Researcher: The target is a DUF4168 domain-containing protein from Flavobacterium: MKNFLVVGILFFSLVSFAQKTTQATLTSPQTTKSAGIDVKKVESNLEELSTVLTLTEQQRESFKELFTTKYRLLNEATGGSEERKEIIYQTIARKIEASIPADQFEKLKANKEVFHNITH

The starting design is a 91-residue minibinder: SSFYAFLFFNFNHRNNFNLDLEVEVRLALRNGDDDDDDVREIRAAYRRLERDMEEMRRAVRRGDEAALEETAERIQREYERIERLLERRRA

Here is the predicted structure of the unmutated complex.
């Protein structure tokens, strides 16, 4: 019976999130902004991350979405200020830090080439 | 274990929606004057959101159902408040 209460929390969260995404998807979720989305770049980020960390399937899906969002935001920032791009880099780095244990994040940060490539 | 992984996945899956808001907040705080009441309000709300998101991650790791409920409600309210503050500032 405790699983029912936790399932209710998850369902409530999904419904609230779905309400906001439903408003966003009334105009079709087909990416008219897909011009900047590069599946190869996202897969390259995942490949590089995988050289440093062992990812579960769920972690891989989460990072795939994160990197997809990164390239969308960077593409939307094209022609914009370097300040916006810098903020995107910092935000991605913070999301990665929040997604893994601290010892794994330190290991990732120590690989400066990989860390640069997955945050930029 | 699998339940924890399911919760972790769902929480991280929602990060995509939150990233747009977070970028706009951080840009507003970078460009804003500390003497601006709206900037101070956004900063305070964002700090509360950051603390609540970290608390939620800890609650998921512990399997603490009561903390999950309380934290999720606070997070929802803080996101809504930040969105209103950002819209007010743009107007």
């Amino acid at each position: 019976m405790k699983n029912f209460l936790v399932v209710g929390i998850l369902f409530f969260s999904l419904v609230s999130f779905a309400q906001k995404t439903t408003q966003a998807t009334l105009t079709s979720p087909q990416t008219t902004k897909s011009a900047g989305i590069d599946v190869k770049k996202v897969e390259s980020n995942l490949e590089e991350l995988s050289t440093v960390l062992t990812l579960t399937e769920q972690q891989r899906e989460s990072f795939k979405e994160l990197f997809t969002t990164k390239y969308r935001l960077l593409n939307e920032a094209t022609g914009g200020s370097e300040e916006r791009k810098e903020i995107i880099y910092q935000t991605i780095a913070r999301k990665i830090e929040a997604s893994i244990p601290a010892d794994q994040f330190e290991k990732l940060k120590a690989n400066k080439e990989v860390f640069h490539n997955i945050t930029h | 274990s699998s339940f924890y992984a399911f919760l972790f996945f769902n929480f991280n899956h929602r990060n995509n929606f939150n990233l747009d808001l977070e970028v706009e907040v951080r840009l507003a705080l970078r460009n804003g004057d500390d003497d601006d009441d709206d900037v101070r309000e956004i900063r305070a709300a964002y700090r509360r959101l950051e603390r609540d998101m970290e608390e939620m991650r800890r609650a998921v790791r512990r399997g603490d159902e009561a903390a999950l409920e309380e934290t999720a409600e606070r997070i929802q309210r803080e996101y809504e408040r930040i969105e209103r503050l950002l819209e007010r500032r743009r107007a």

Where do they meet?

Modeller: Mainly along the binder's first helix, which lies against helical parts of the target. Binder Leu19, Val23 and Leu27 cover a patch including target Thr69, Ile87, Ile88 and Thr91, with salt bridges around it. All structures and binding effects here come from computation, not measurement. Each trial mutates the best binder so far, the parent sequence.

Researcher: Does Arg14→Tyr with Asp20→Ile help or hurt?

Modeller: Neither, by prediction, so the parent sequence stays. Tyr14 packs against target Leu10 and Leu14, which arginine only grazed. Ile20 trades a salt bridge to target Arg72 for contact with Thr21, Thr69 and Leu73. The pose shifts, and gains and losses may cancel.

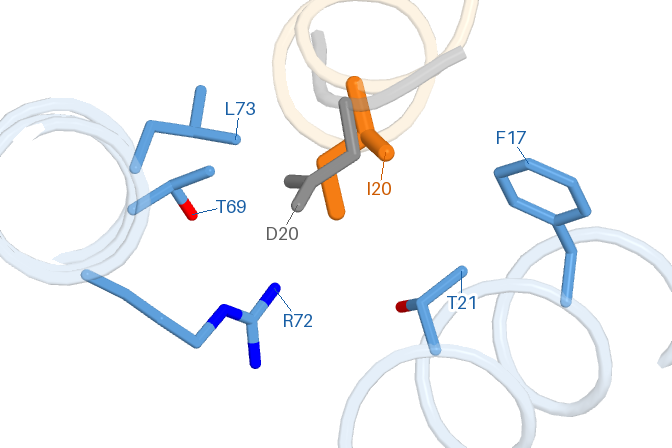
Asp20→Ile near target Thr69, Arg72 and Leu73, with the old side chain gray, the new orange and target residues blue. Here and below, any dashes link polar atoms that lie close in one sampled model; the text counts only contacts that most of the models share.

Researcher: Would Leu7→Ile with Glu65→Met give a stronger or weaker binder?

Modeller: Predicted binding is comparable, and neither is kept. Position 7 loses target Leu10 as the pose moves, while position 65, in the third helix, only skims the target's N-terminus with either side chain.

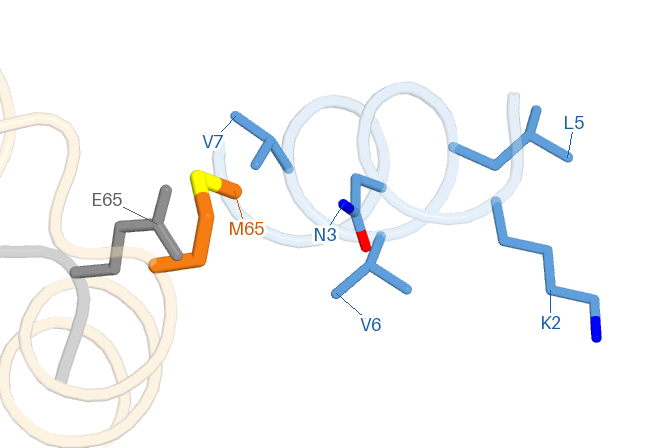
Glu65→Met near target Lys2, Asn3 and Val6.

Researcher: How would you classify the effect of Asn12→Ser, Leu19→Lys and Glu22→Arg?

Modeller: Predicted binding is greatly decreased, with no reliable pose. Asn12 hardly touched the target, but Leu19 packed against target Lys95 and Glu22 paired with it. Two positive charges there could repel that lysine.

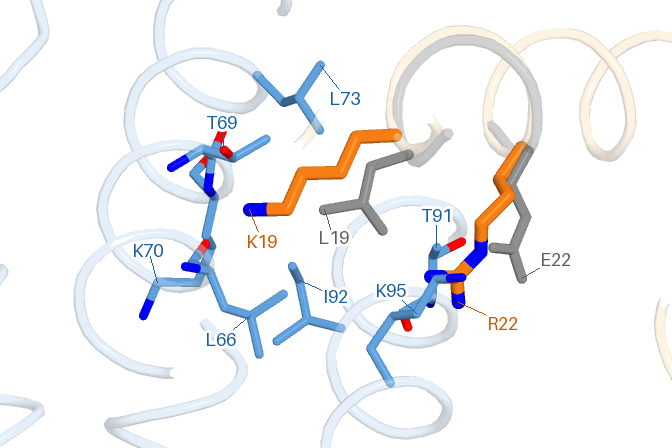
Leu19→Lys and Glu22→Arg laid onto the parent's pose, near target Thr69, Thr91 and Lys95.

Researcher: Is Asp20→Pro with Asn31→Arg favourable?

Modeller: Yes, in the prediction, and this becomes the parent sequence. Pro20 gives up target Arg72 to rest on Thr69 and Leu73. Arg31 forms a salt bridge with target Glu83, which asparagine only brushed. Ile20 made similar contacts without a net gain, so the new charge pair may matter, though neither mutation is isolated.

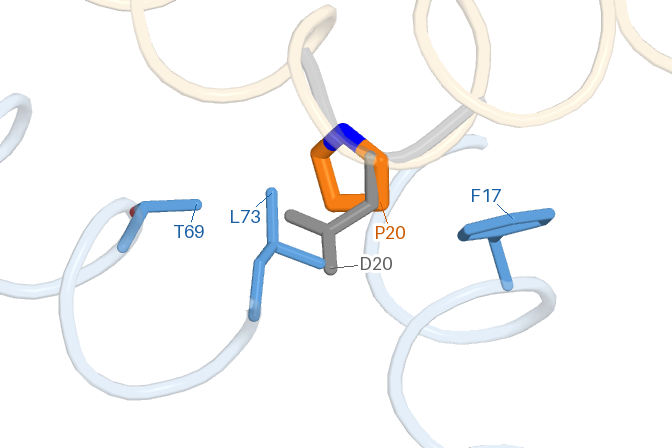
Asp20→Pro near target Phe17, Thr69 and Leu73.

Researcher: What do Asn16→Asp and Glu83→Asp do to recognition?

Modeller: Modelled recognition is essentially the same, so both are dropped. Asp16 swaps a hydrogen bond to target Ser62's backbone for one to Thr69, but approaches the like-charged Glu65. In the shifted pose, binder Asp83 pairs with target Lys20 instead of touching Phe17, perhaps compensating.

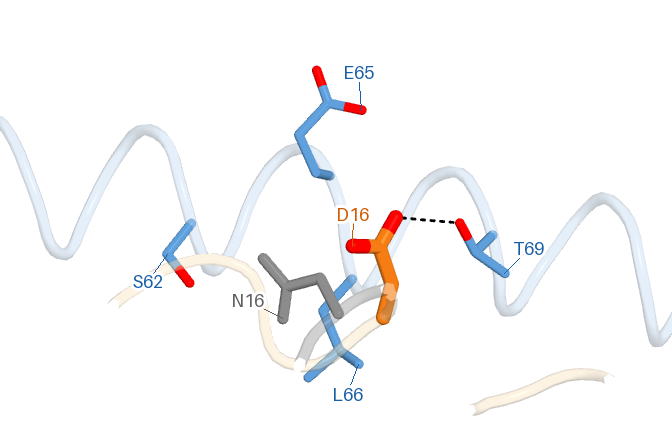
Asn16→Asp among target Ser62, Glu65, Leu66 and Thr69.

Researcher: Does Arg14→Met with Arg30→Met help or hurt?

Modeller: It hurts badly in the model, leaving no convincing complex. Arg14 was peripheral, whereas Arg30 lay on target Ile87 and paired with Glu83 and Glu86. Losing that charge is the likelier cause.

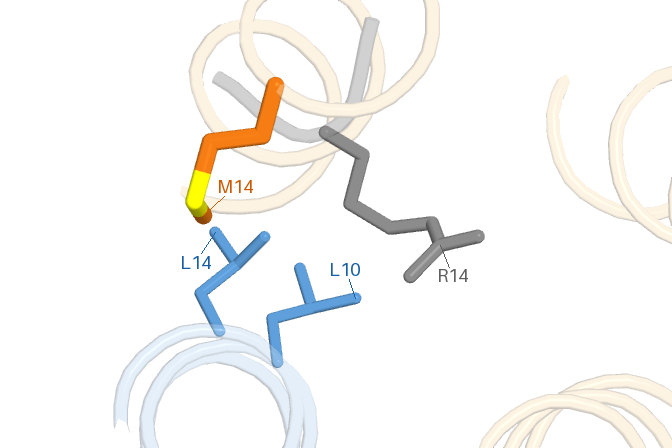
Arg14→Met laid onto the parent's pose, near target Leu10 and Leu14.

Researcher: Stronger or weaker with Leu21→Tyr and Arg26→Tyr?

Modeller: Weaker, as predicted. Position 21 has no lasting contact either way. Tyr26 keeps target Ile87 and hydrogen-bonds to Arg94, but loses arginine's bonds to Gln90 and Thr91. Those may outweigh relief from the neighbouring positive charge.

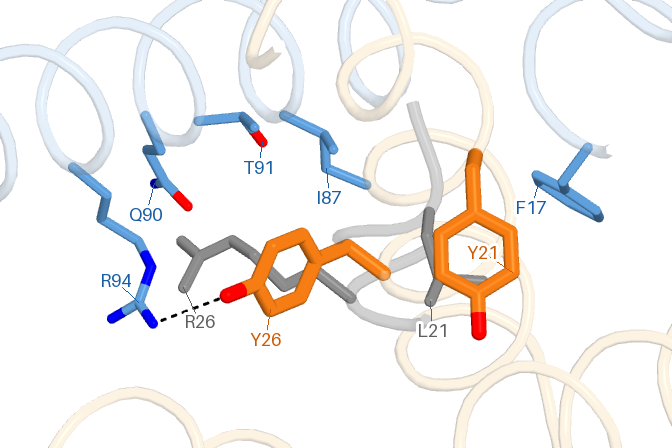
Arg26→Tyr and Leu21→Tyr with target Ile87, Gln90, Thr91 and Arg94.

Researcher: How do you classify Leu19→Asp, Gln76→Tyr and Tyr79→Gln?

Modeller: Computed binding is sharply decreased. Asp19 pairs with target Lys95 but loses Thr91 and Ile92, and a carboxylate may be costly in this partly nonpolar spot. Tyr76 gains packing on target Ile9 and Ser13, while Gln79 only grazes Ser13.

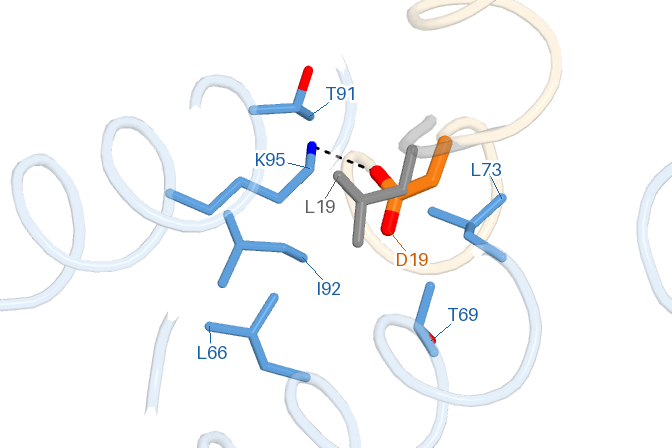
Leu19→Asp among target Thr69, Leu73, Ile92 and Lys95.

Researcher: Are Arg14→Gly, Leu27→Arg and Gln76→Glu favourable?

Modeller: No, they are predicted to be very unfavourable, with no dependable pose. Positions 14 and 76 made little contact, but Leu27 sat against target Glu83, Arg84 and Ile87. Arginine may fit poorly there, and glycine could loosen the helix.

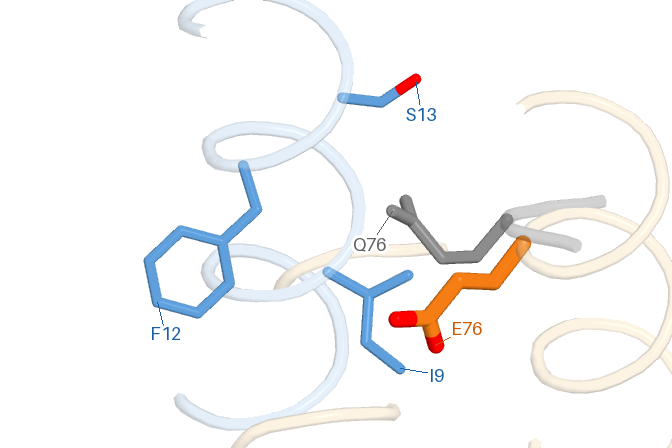
Gln76→Glu laid onto the parent's pose, near target Ile9, Phe12 and Ser13.

Researcher: How does recognition respond to His13→Lys, Val39→Gln and Arg81→Tyr?

Modeller: Predicted recognition improves greatly, and all three are carried forward. Lys13 turns a hydrogen bond with target Glu65 into a salt bridge, as its dependable positive charge allows. Binder Phe11 also gains target Ala98, and Asn15 gains Lys95. Positions 39 and 81 make no steady contact, though they could contribute through the fold.

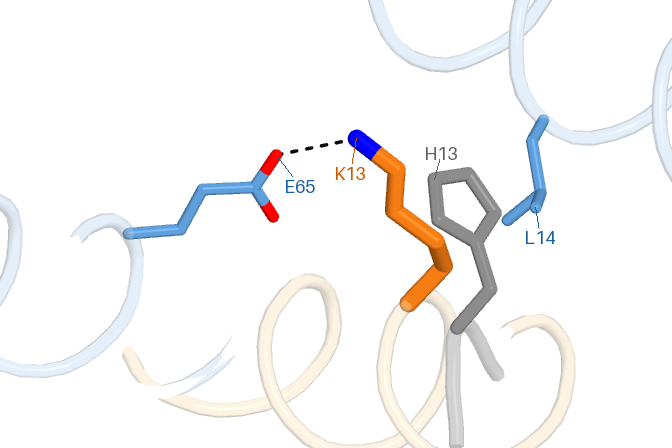
His13→Lys with target Leu14 and Glu65.

Researcher: Does Phe6→Ala with Leu19→Pro help or hurt?

Modeller: It is predicted to hurt severely. Phe6 was only brushing target Gln58, but position 19 retains just Thr69 from its broad contact patch. A second proline beside Pro20 may distort the helix; the pose shifts and Lys13's salt bridge disappears.

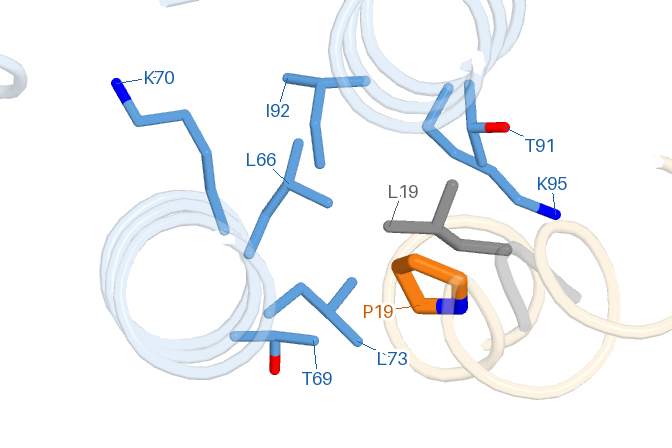
Leu19→Pro near target Thr69, Leu73, Thr91 and Lys95.

Researcher: Would Arg30→Tyr with Arg57→His be stronger or weaker?

Modeller: Much weaker by prediction, without a trustworthy placement. Tyrosine cannot reproduce Arg30's salt bridge to target Glu83, and Arg57 had packed against target Ala98. Either change could matter.

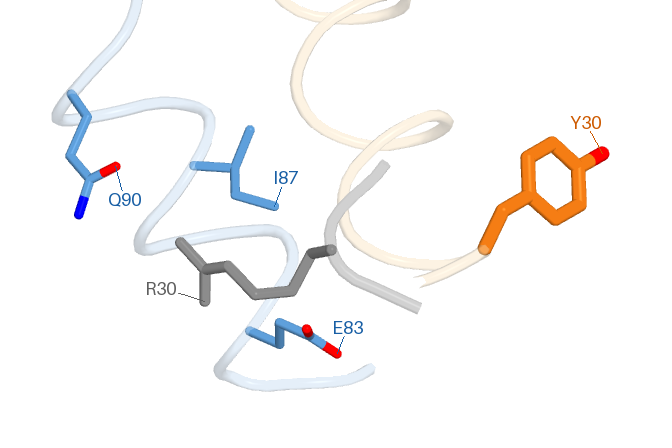
Arg30→Tyr laid onto the parent's pose, near target Glu83, Ile87 and Gln90.

Researcher: How would you classify Phe17→Gly with Leu19→Ala?

Modeller: Predicted binding is increased, giving a new parent sequence. Position 17 has no steady contact before or after, and Ala19 keeps only target Lys95. The binder resettles: Phe6 reaches target Ile9, while Tyr46 and Tyr79 hydrogen-bond to target Arg94 and Lys95. Less bulk may permit this seating.

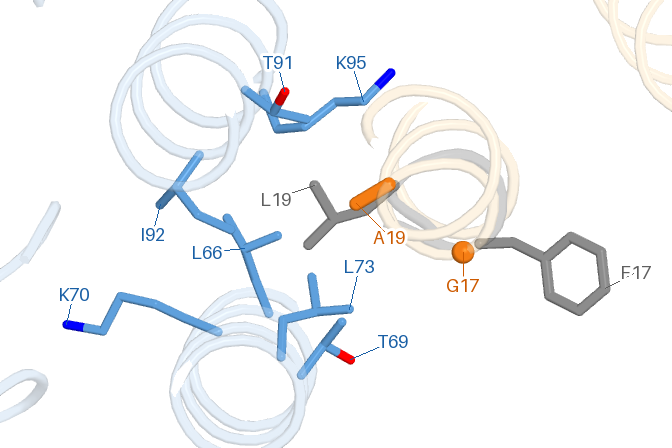
Leu19→Ala and Phe17→Gly with target Thr69, Leu73 and Lys95.

Researcher: Is Phe6→Gln with Glu70→Ala favourable?

Modeller: No, the prediction is far worse. Gln6 exchanges nonpolar packing on target Ile9 for a hydrogen bond to Gln58, and both tyrosine bonds vanish as the pose moves. Position 70 makes no steady contact, so Phe6 may help hold the new seating.

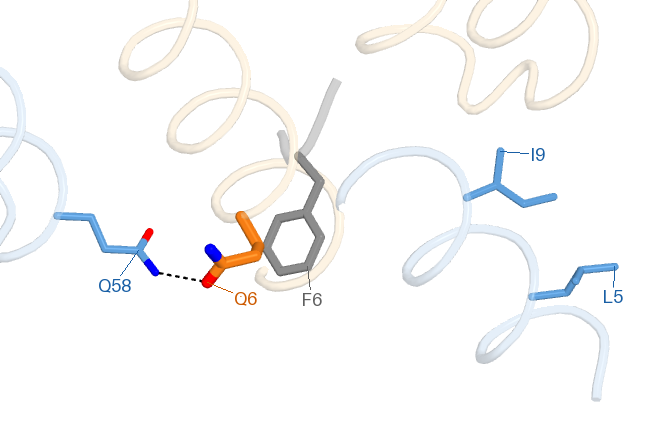
Phe6→Gln near target Leu5, Ile9 and Gln58.

Researcher: What happens to recognition with Arg26→Val and Glu50→Thr?

Modeller: Modelled recognition suffers greatly. Val26 keeps target Ile87 but cannot bond to Gln90. Thr50 loses the salt bridge to target Arg94, and Tyr46 lets go of it too, plausibly weakening this polar edge.

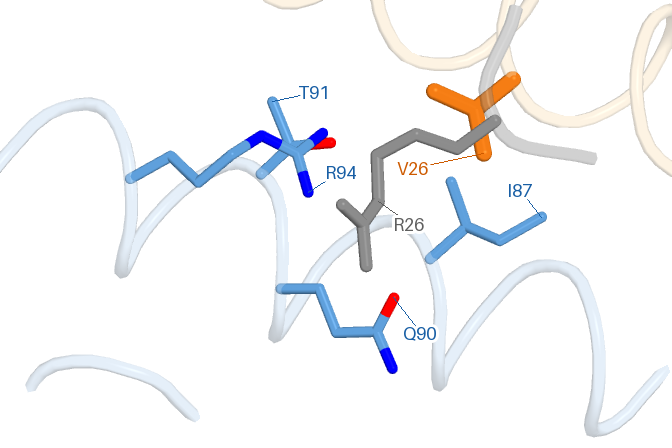
Arg26→Val near target Ile87, Gln90 and Arg94.

Researcher: Do Phe6→Met, Phe9→Ser and Val23→Asn help or hurt?

Modeller: They hurt heavily in the prediction, and no clear pose emerges. The phenylalanines packed against target Ile9 and Gln58, and Val23 against Ile87, Ile88 and Thr91. Polar asparagine probably suits that greasy patch poorly, though blame may be shared.

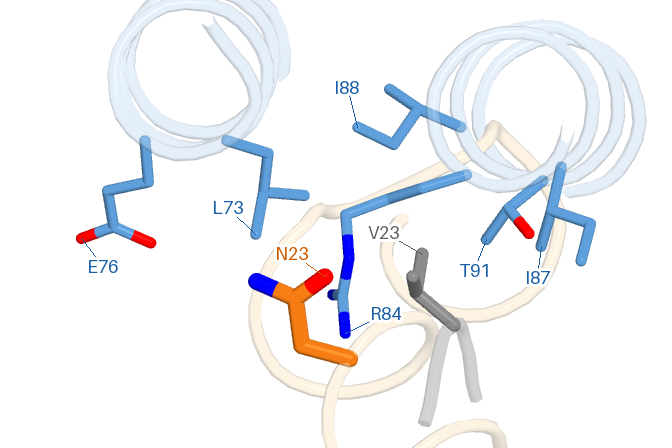
Val23→Asn laid onto the parent's pose, near target Ile87, Ile88 and Thr91.

Researcher: Stronger or weaker with Phe9→Tyr, Asn15→Phe and Arg26→Leu?

Modeller: Far weaker, computationally. Position 9 moves from target Gln58 to Phe11. Phe15 gains target Ala98 but keeps only its backbone hydrogen bond to Lys95, and Leu26 loses Gln90. Added nonpolar surface apparently fails to replace those polar contacts.

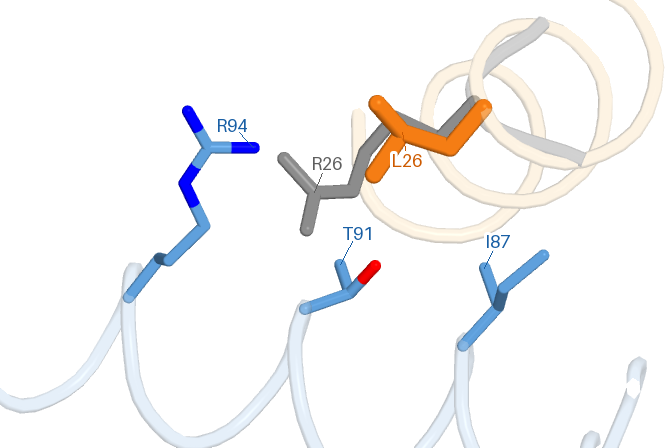
Arg26→Leu near target Ile87, Thr91 and Arg94.

Researcher: How do you classify Arg26→His with Arg30→Lys?

Modeller: Expected binding is greatly decreased. His26 loses target Gln90 and scarcely reaches Ile87. Lys30 stays against target Glu83 but leaves Ile87, and the pose shifts. Arginine's reach may matter here beyond its charge.

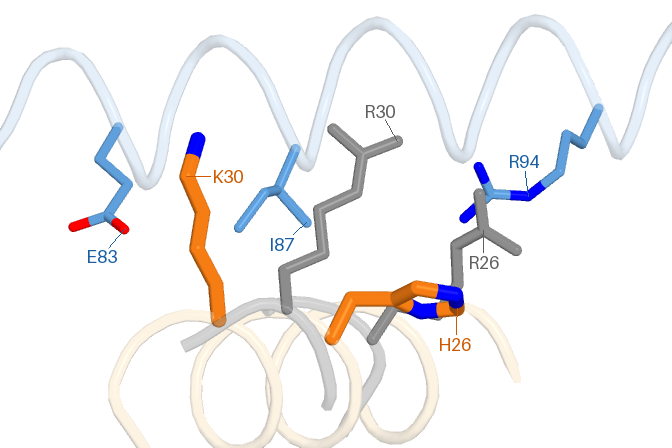
Arg26→His and Arg30→Lys near target Glu83, Ile87 and Arg94.

Researcher: Are Ser2→Asn, Gly17→Phe and Ala19→Leu favourable?

Modeller: No, they are predicted to be strongly unfavourable. Position 2 stays clear of the target, and Phe17 just grazes target Ser13. Leu19 regains its broad packing, but the pose shifts, losing Phe6's contact and both tyrosine bonds. This supports the idea that small residues allow a better seating, without separating positions 17 and 19.

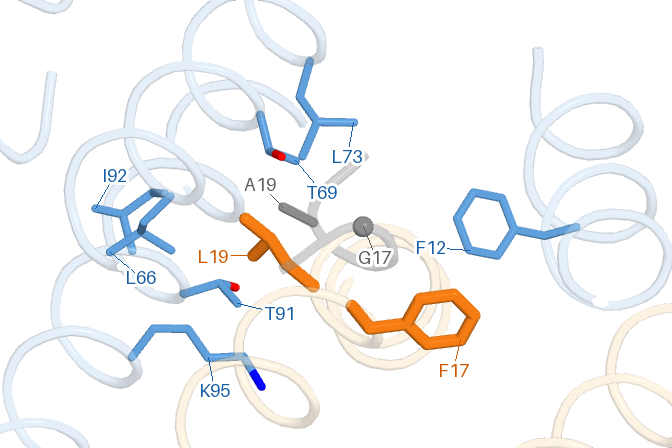
Ala19→Leu and Gly17→Phe with target Thr69, Leu73, Ile92 and Lys95.

Researcher: Which design is best overall?

Modeller: The one carrying His13→Lys, Phe17→Gly, Leu19→Ala, Asp20→Pro, Asn31→Arg, Val39→Gln and Arg81→Tyr. It has a confident modelled interface and is predicted to bind far better than the start: SSFYAFLFFNFNKRNNGNAPLEVEVRLALRRGDDDDDDQREIRAAYRRLERDMEEMRRAVRRGDEAALEETAERIQREYEYIERLLERRRA

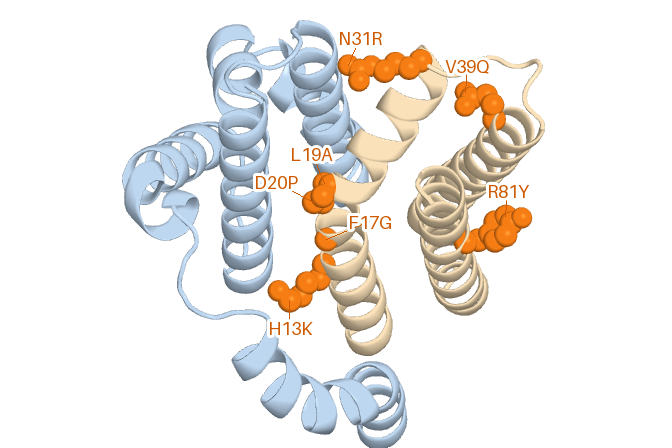
The final complex, target pale blue and binder pale orange, with side chains that differ from the start as orange spheres.

Researcher: What does this target want from a binder?

Modeller: The predictions favor a nonpolar centre, with binder Pro20 on target Thr69 and Leu73, Val23 and Leu27 around target Ile87, and Phe6 further along on target Ile9. They favor small residues at 17 and 19 together.

Around that centre they favor matched charges: binder Lys13 with target Glu65, Arg31 with Glu83, Glu22 and Glu24 with Lys95 and Arg84, and Glu50 with Arg94. Binder Asn15, Tyr46 and Tyr79 add hydrogen bonds. Arginine is preferred at 26 and 30, where every variant replacing it fared worse.

They disfavor charge or proline at 19, and polar or charged replacements at 6, 23 and 27. Since these mutations all came in groups, each single-position preference remains an inference.